The target is a MIP18 family-like domain-containing protein from Hymenobacteraceae. Its binding site combines loops bearing hydrophobic and acidic side chains with helical stretches near the C-terminus.

Target sequence: METPAPDRTQEVYDVLKYIIDPEIGVNIVDLGLVYDVTITDQEIHVEMTLTTPGCPMSNTITMATEQILLRKFPHRQVTVELVWTPAWTPERISAEGLEQL

The starting design is an 84-residue minibinder: GGSSSSSSELAKAALEMLKSLVRVADEKGVSPKKAYEMFLKIVGPIGDPAEIVSQFSREDVEEILKEYPDEELAEMLREMRDAR

Predicted complex (target, then binder):
Amino acid sequence: METPAPDRTQEVYDVLKYIIDPEIGVNIVDLGLVYDVTITDQEIHVEMTLTTPGCPMSNTITMATEQILLRKFPHRQVTVELVWTPAWTPERISAEGLEQL
Amino acid sequence: GGSSSSSSELAKAALEMLKSLVRVADEKGVSPKKAYEMFLKIVGPIGDPAEIVSQFSREDVEEILKEYPDEELAEMLREMRDAR
């Protein structure tokens, strides 16, 4: 049984809410694009996806994600991994995400 | 089946996306208008929404509206489908 630091993981999610999908105008957390976050003393690893494969903004979104985490957590290495399995579905969108339109 | 044109596969995937968004909006108590607006934003980067929606059959549109009856959603879908 692991004894995680859930406040650290939640801090990462809170920071990720600043990253807006530029095509949709809703943050990546409320869109359900963030699949997993791992944080240790040395690194942050984010697994995320996009609403559509082949989106031309994929590099922009992943780079913005990396940059904000490096800024907010300056003593950690940051890895952002773009994954396509499982495929994103609209069920992952929060009510707040839908209402922002 | 076999290989088919990419526009046919795009329209089919877009139809499933719209169905999912309307279902999610209904489940979360959010207006179907918001679901349609989200659909337009998701598909816009990968194709022309008017062209995509024009490929939805009347039967597909009516099936969505039978399960999720909403006059505003019906108007938006029929207008976009018929605009082409």

The binder's first helix lies against target W88, P90 and E91, and the loop after it covers target A95, L98 and E99. Its second helix runs from target L101 past I24 to E23 and T52. All structures here are computed, and each swap's effect is inferred from those predictions rather than measured. Each variant is built on the best design so far, called the working design.

Does S20K/V30G/I42F leave the binder's affinity intact? No, predicted affinity drops sharply, and no reliable complex emerges. In the starting binder, S20 touches target P90, V30 covers target A95, L98 and E99, and I42 rests against target I24 and W88. Glycine removes a packing side chain and phenylalanine may crowd its neighbours, but the three effects cannot be separated.

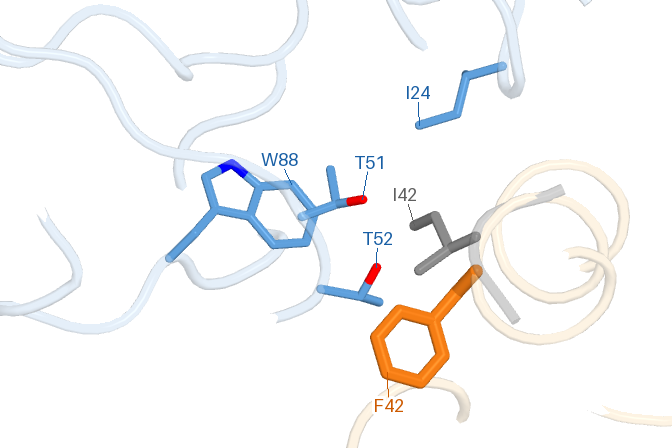
I42F is overlaid on the earlier pose near target I24, T51, T52 and W88, with the old side chain gray, the new one orange and target residues blue. Dashes in these pictures mark polar contacts in a single prediction; some don't hold up in repeat predictions, and the text doesn't count them.

How does predicted affinity change with L21W/R23Y? It falls steeply, leaving the binder without a dependable placement. In the first helix, binder L21 meets target P90, and R23 forms a salt bridge with target E91. Tryptophan may be too bulky for the first contact, and tyrosine lacks the charge for the second.

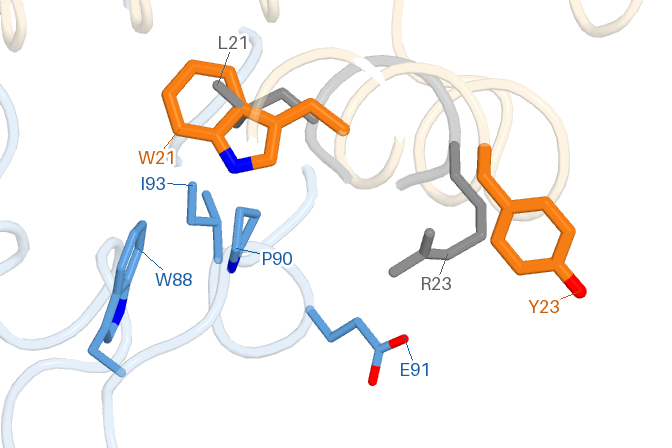
L21W/R23Y is overlaid on the earlier pose beside target W88, P90, E91 and I93.

What is the verdict on V24M/K28R? Detrimental, by prediction. Binder V24 sits against target P90 and E91, while K28 lies along target S94 and A95. Larger side chains could hold the first helix away from this surface, although the new pose is too uncertain to show it.

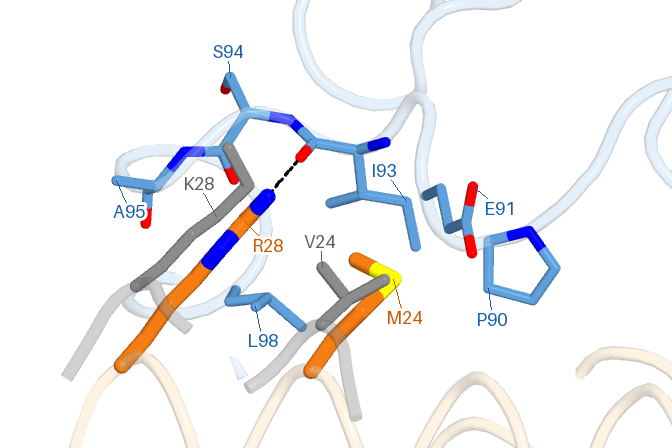
V24M/K28R is shown with target P90, E91, S94 and A95.

How does the M17F/V24E variant bind compared with the working design? It is predicted to bind far more weakly, with no trustworthy pose. Binder M17 lies against target W88 and P90, where a rigid ring may fit less easily than flexible methionine. V24E also puts a negative charge beside target E91, so repulsion may contribute.

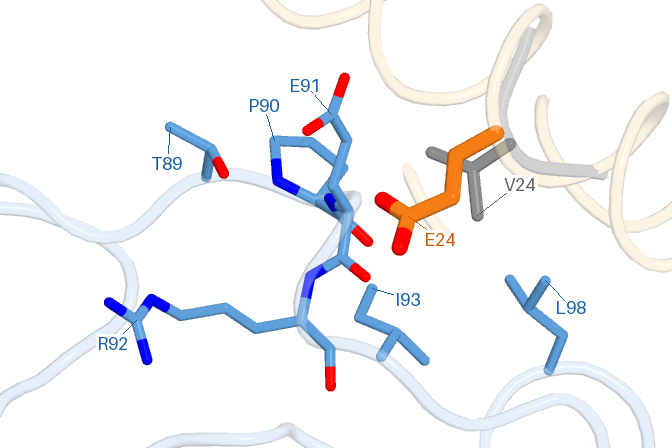
V24E is overlaid on the earlier pose near target P90, E91 and I93.

What happens to binding in the V24S/M38S variant? It likely goes down a great deal, and the complex cannot be modelled with confidence. From the second helix, binder M38 reaches a hydrophobic cluster of target I24, L31, I93, L98 and L101. Small, polar serine would probably leave that space unfilled, and would offer target P90 less surface than binder V24 does.

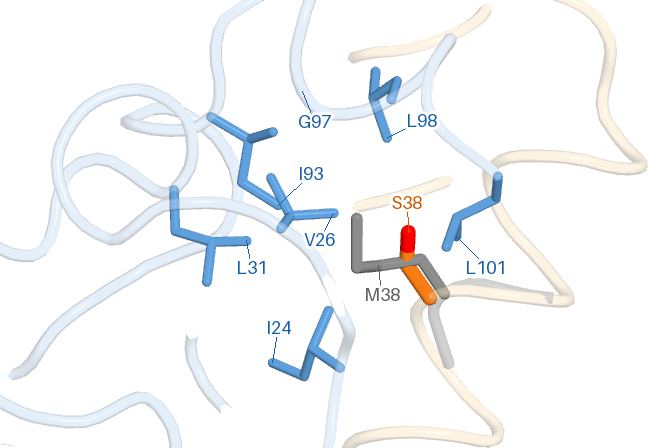
M38S is overlaid on the earlier pose among target I24, L31, I93, L98 and L101.

Is binding worse or better with V24T/Y36F/P45K? Better, in the prediction, and this becomes the working design. Binder T24 keeps valine's contacts with target P90 and E91 and adds a hydrogen bond to the E91 backbone. Where binder P45 touches only target E23, K45 also forms a salt bridge with D21, a hydrogen bond to T51 and a contact with I24. Lysine suits this acidic loop, and removing proline may relax the second helix. Binder F36 makes no lasting target contact, and K28 loses target S94. The new polar bonds plausibly explain the gain, though no swap is isolated.

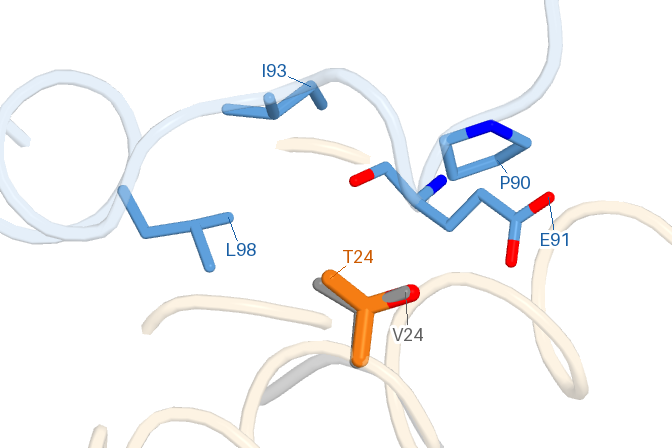
V24T is shown with target P90, E91, I93 and L98.

Does S5P/S20A/L65I leave affinity intact? Yes, predicted affinity is about the same, and the swaps are not kept. Binder A20 touches target P90 as serine does, suggesting that the hydroxyl is dispensable. Binder positions 5 and 65 have no stable target contact, and a contact between binder E37 and target L101 disappears without evident net cost.

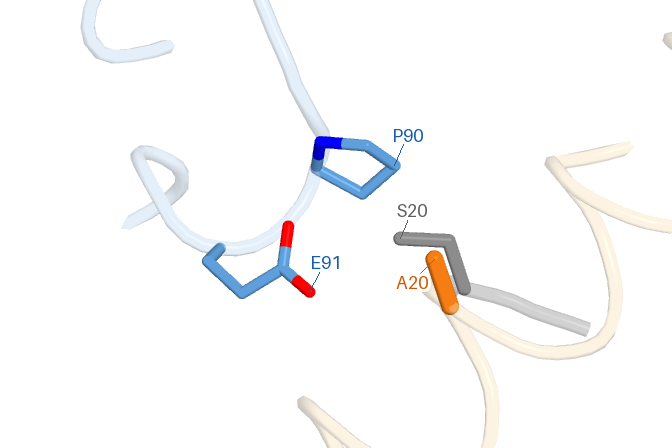
S20A is shown beside target P90 and E91.

How does predicted affinity change with A13E/S20A/E37K? It rises, and all three swaps carry forward. Binder K37 lies against target L101 as glutamate does, while nearby K34 gains a hydrogen bond to the backbone of target E99. Binder A20 keeps target P90, and E13 stays out of contact. Since S20A also appears in the preceding neutral variant, the charge changes are likelier contributors, perhaps because lysine suits an acidic target.

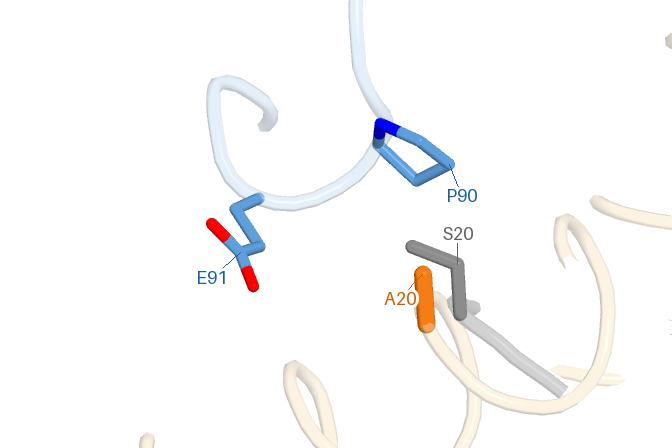
S20A is shown in this variant with target P90 and E91.

What is the verdict on S3Y/S31A? Beneficial, by prediction, so both swaps join the working design. Both positions lie in binder loops, and neither holds a contact with the target before or after. The contacts do not explain this gain.

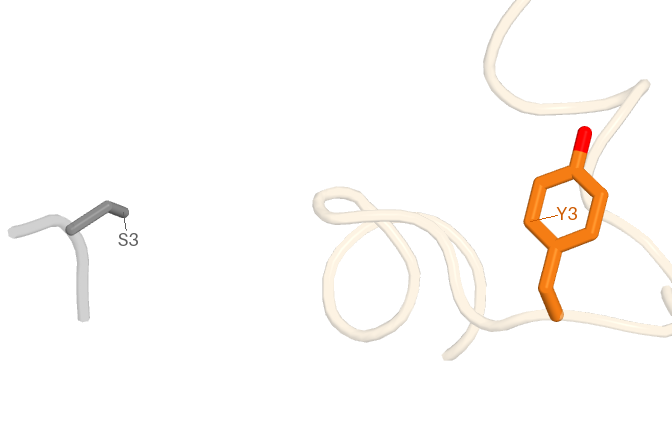
S3Y is shown with the old binder overlaid on the new pose and no target residue near enough to draw.

How does M17W/L21E/K41E bind compared with the working design? It is expected to bind much more weakly, and finds no reliable placement. Binder M17 and L21 together cover target W88 and P90, while K41 lies along target I24 and L101. Tryptophan may overfill its space, and both glutamates bring negative charge to nonpolar patches of an already acidic site.

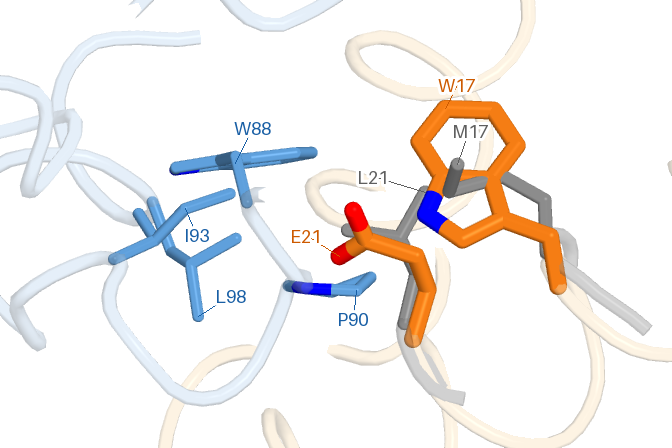
M17W/L21E is overlaid on the earlier pose near target W88, P90, I93 and L98.

What happens to binding in the Y3G/I46L variant? It likely stays put, and the working design stands. Binder L46 settles against target T52, which isoleucine only grazes, without a net benefit. Binder position 3 remains out of contact, and unless the swaps offset each other, its tyrosine seems unnecessary.

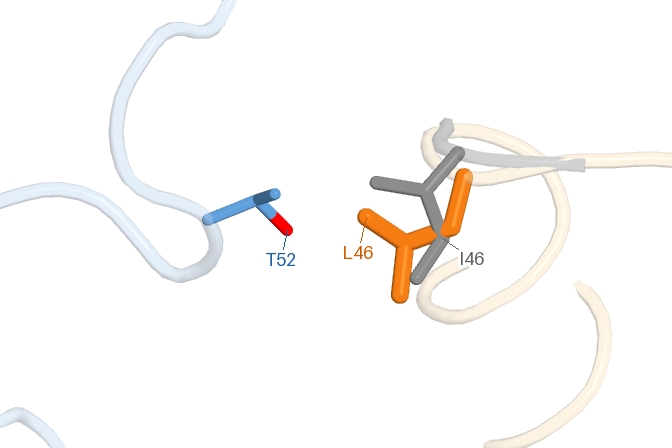
I46L is shown beside target T52.

Is binding worse or better with T24V/K28H/S54A? It is predicted to be worse. Binder V24 touches target P90 and E91, where T24 now meets only E91. Binder H28 keeps target A95, I46 gains target T52, and position 54 stays off the interface. These contacts do not account for the decline, though losing threonine's hydroxyl or lysine's charge might matter.

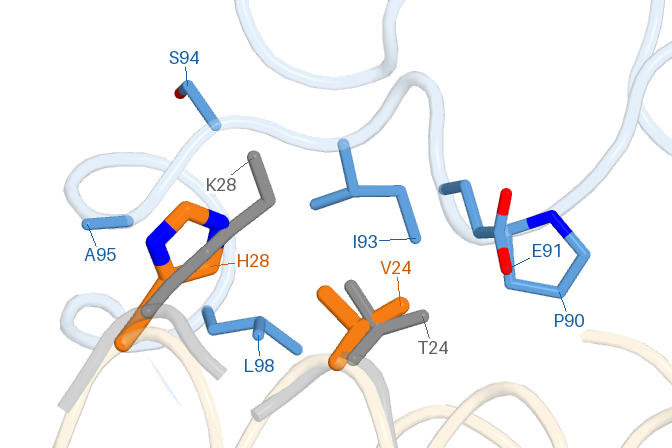
T24V/K28H is shown with target P90, E91, S94 and A95.

Does V30K/K45R leave affinity intact? No, predicted affinity drops. Binder K30 gains a salt bridge with target E99, and R45 pairs with both target D21 and E23 while still bonding to T51. However, binder position 45 loses target I24, and M38 loses target L98. Exposed salt bridges compete with water, so they may not repay the lost hydrophobic packing.

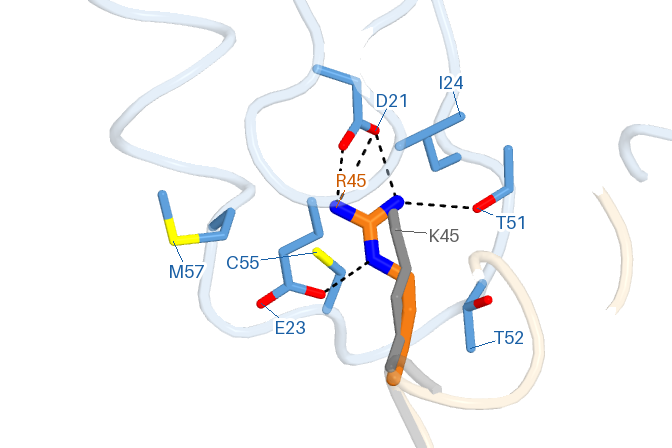
K45R is shown with target D21, E23, I24 and T51.

How does predicted affinity change with R23K/I42S? It falls sharply. Binder R23 by now only brushes target E91, so K23 gives up little in losing that contact. Binder S42, however, loses target W88 and scarcely reaches I24. Removing isoleucine's hydrophobic bulk is the likelier cause, though it is not tested alone.

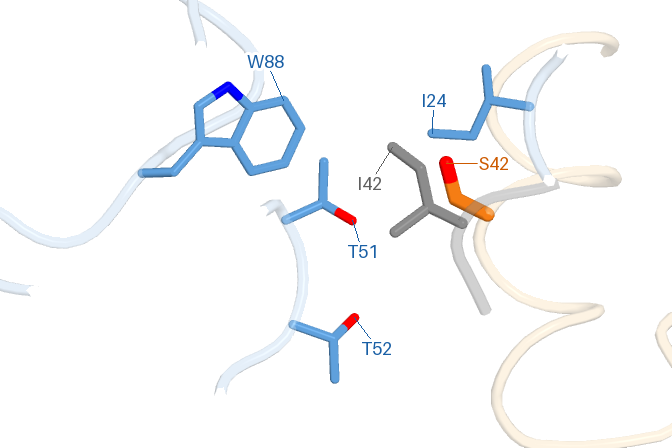
I42S is shown with target I24, T51, T52 and W88.

What is the verdict on K34I/K37V? Strongly detrimental, as computed. Binder K34 hydrogen-bonds to the backbone of target E99 and L101, whereas I34 merely rests against L98 and L101. The shorter binder V37 nearly loses target L101. This end of the target appears to favor lysine's reach and charged tip over short, branched side chains.

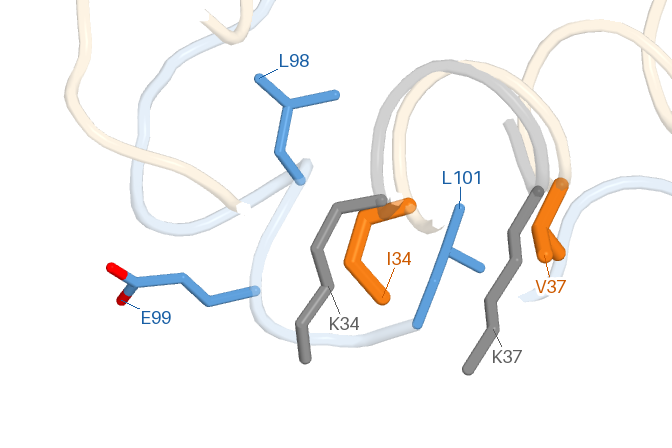
K34I/K37V is shown with target L98, E99 and L101.

How does A20E/I42A/K45W bind compared with the working design? Its predicted binding is far weaker, and its pose is uncertain. Tryptophan cannot reproduce the salt bridge from binder K45 to target D21, and A42 offers little to target I24 and W88. Binder E20 also brings an acid near target P90 and E91. Any of these could contribute.

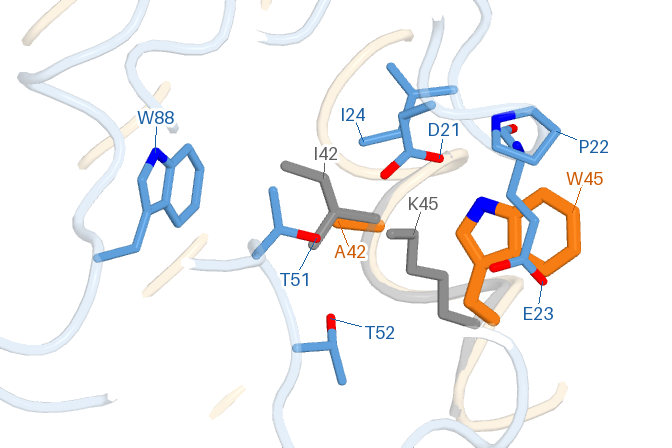
I42A/K45W is overlaid on the earlier pose near target D21, E23, I24, T51 and W88.

What happens to binding in the V30L/I42V/I46T variant? It likely goes down a long way. Binder L30 keeps valine's partners, T46 meets target T52, and K28 regains target S94. But binder V42 loses target W88 and only skims I24, T51 and T52, while T24 loses target E91 and K45 its bond to target T51. Even slight shortening at binder position 42 may unsettle the interface, though the other swaps could share the blame.

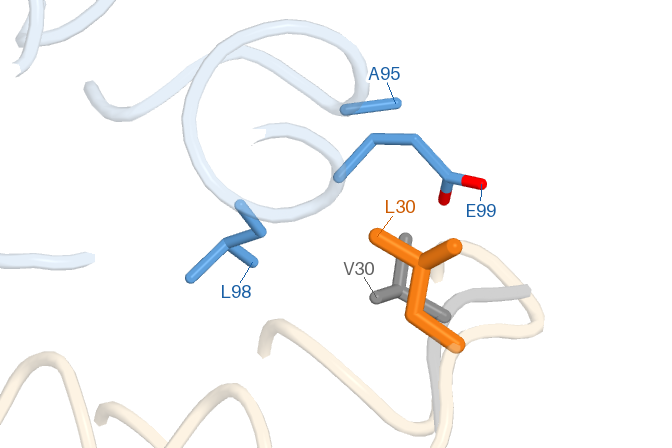
V30L is shown with target A95, L98 and E99.

Is binding worse or better with M38F/K41R/I42A? Much worse, in the prediction. Binder F38 trades target L98 for W88, and R41 adds a hydrogen bond to the backbone of target I24. Yet binder A42 holds no target contact, and M17 loses target W88 and P90. The additions apparently cannot replace that packing.

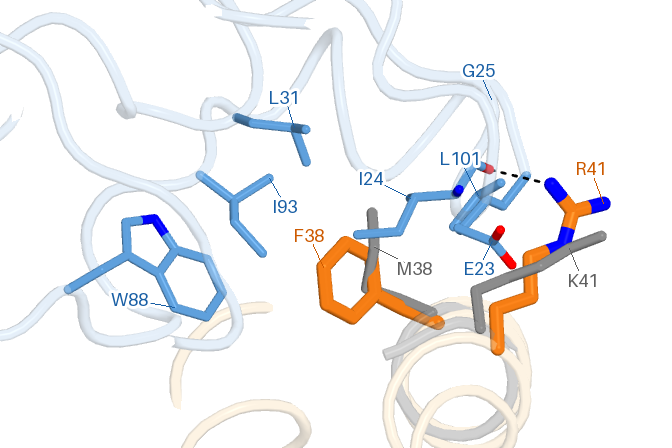
M38F/K41R is shown with target I24, L31, W88, I93 and L101.

The best design overall carries S3Y/A13E/S20A/V24T/S31A/Y36F/E37K/P45K. It has a confidently modelled interface and is predicted to bind far better than the starting design.

Final sequence: GGYSSSSSELAKEALEMLKALVRTADEKGVAPKKAFKMFLKIVGKIGDPAEIVSQFSREDVEEILKEYPDEELAEMLREMRDAR

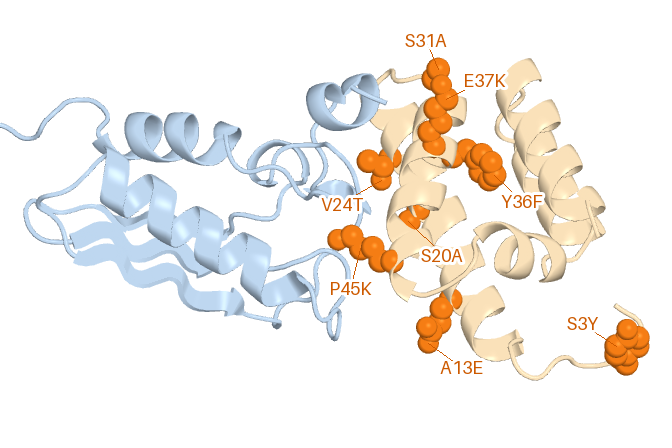
The final complex shows the target in pale blue and the binder in pale orange, with side chains that differ from the start as orange spheres.

Against this target, the predictions favor a hydrophobic centre on the binder's second helix: M38 among target I24, L31, I93, L98 and L101, and I42 against target I24 and W88. Every variant replacing I42, whether with something larger or smaller, fares far worse, though each also carries other swaps. Lysines flank that centre, with binder K34 bonding to the backbone of target E99 and L101, K37 and K41 lying along target L101, and K45 reaching target D21 and T51.

On the first helix, the predictions favor nonaromatic, hydrophobic M17 and L21 and a small residue at position 20 around target P90. Compact binder T24 meets target E91, K28 meets target A95, and the loop's V30 covers target A95, L98 and E99. The results argue against bulky rings at close contacts, acids facing the site and a smaller hydrophobic centre. Extra salt bridges or hydrogen bonds appear worthwhile only when the central packing survives.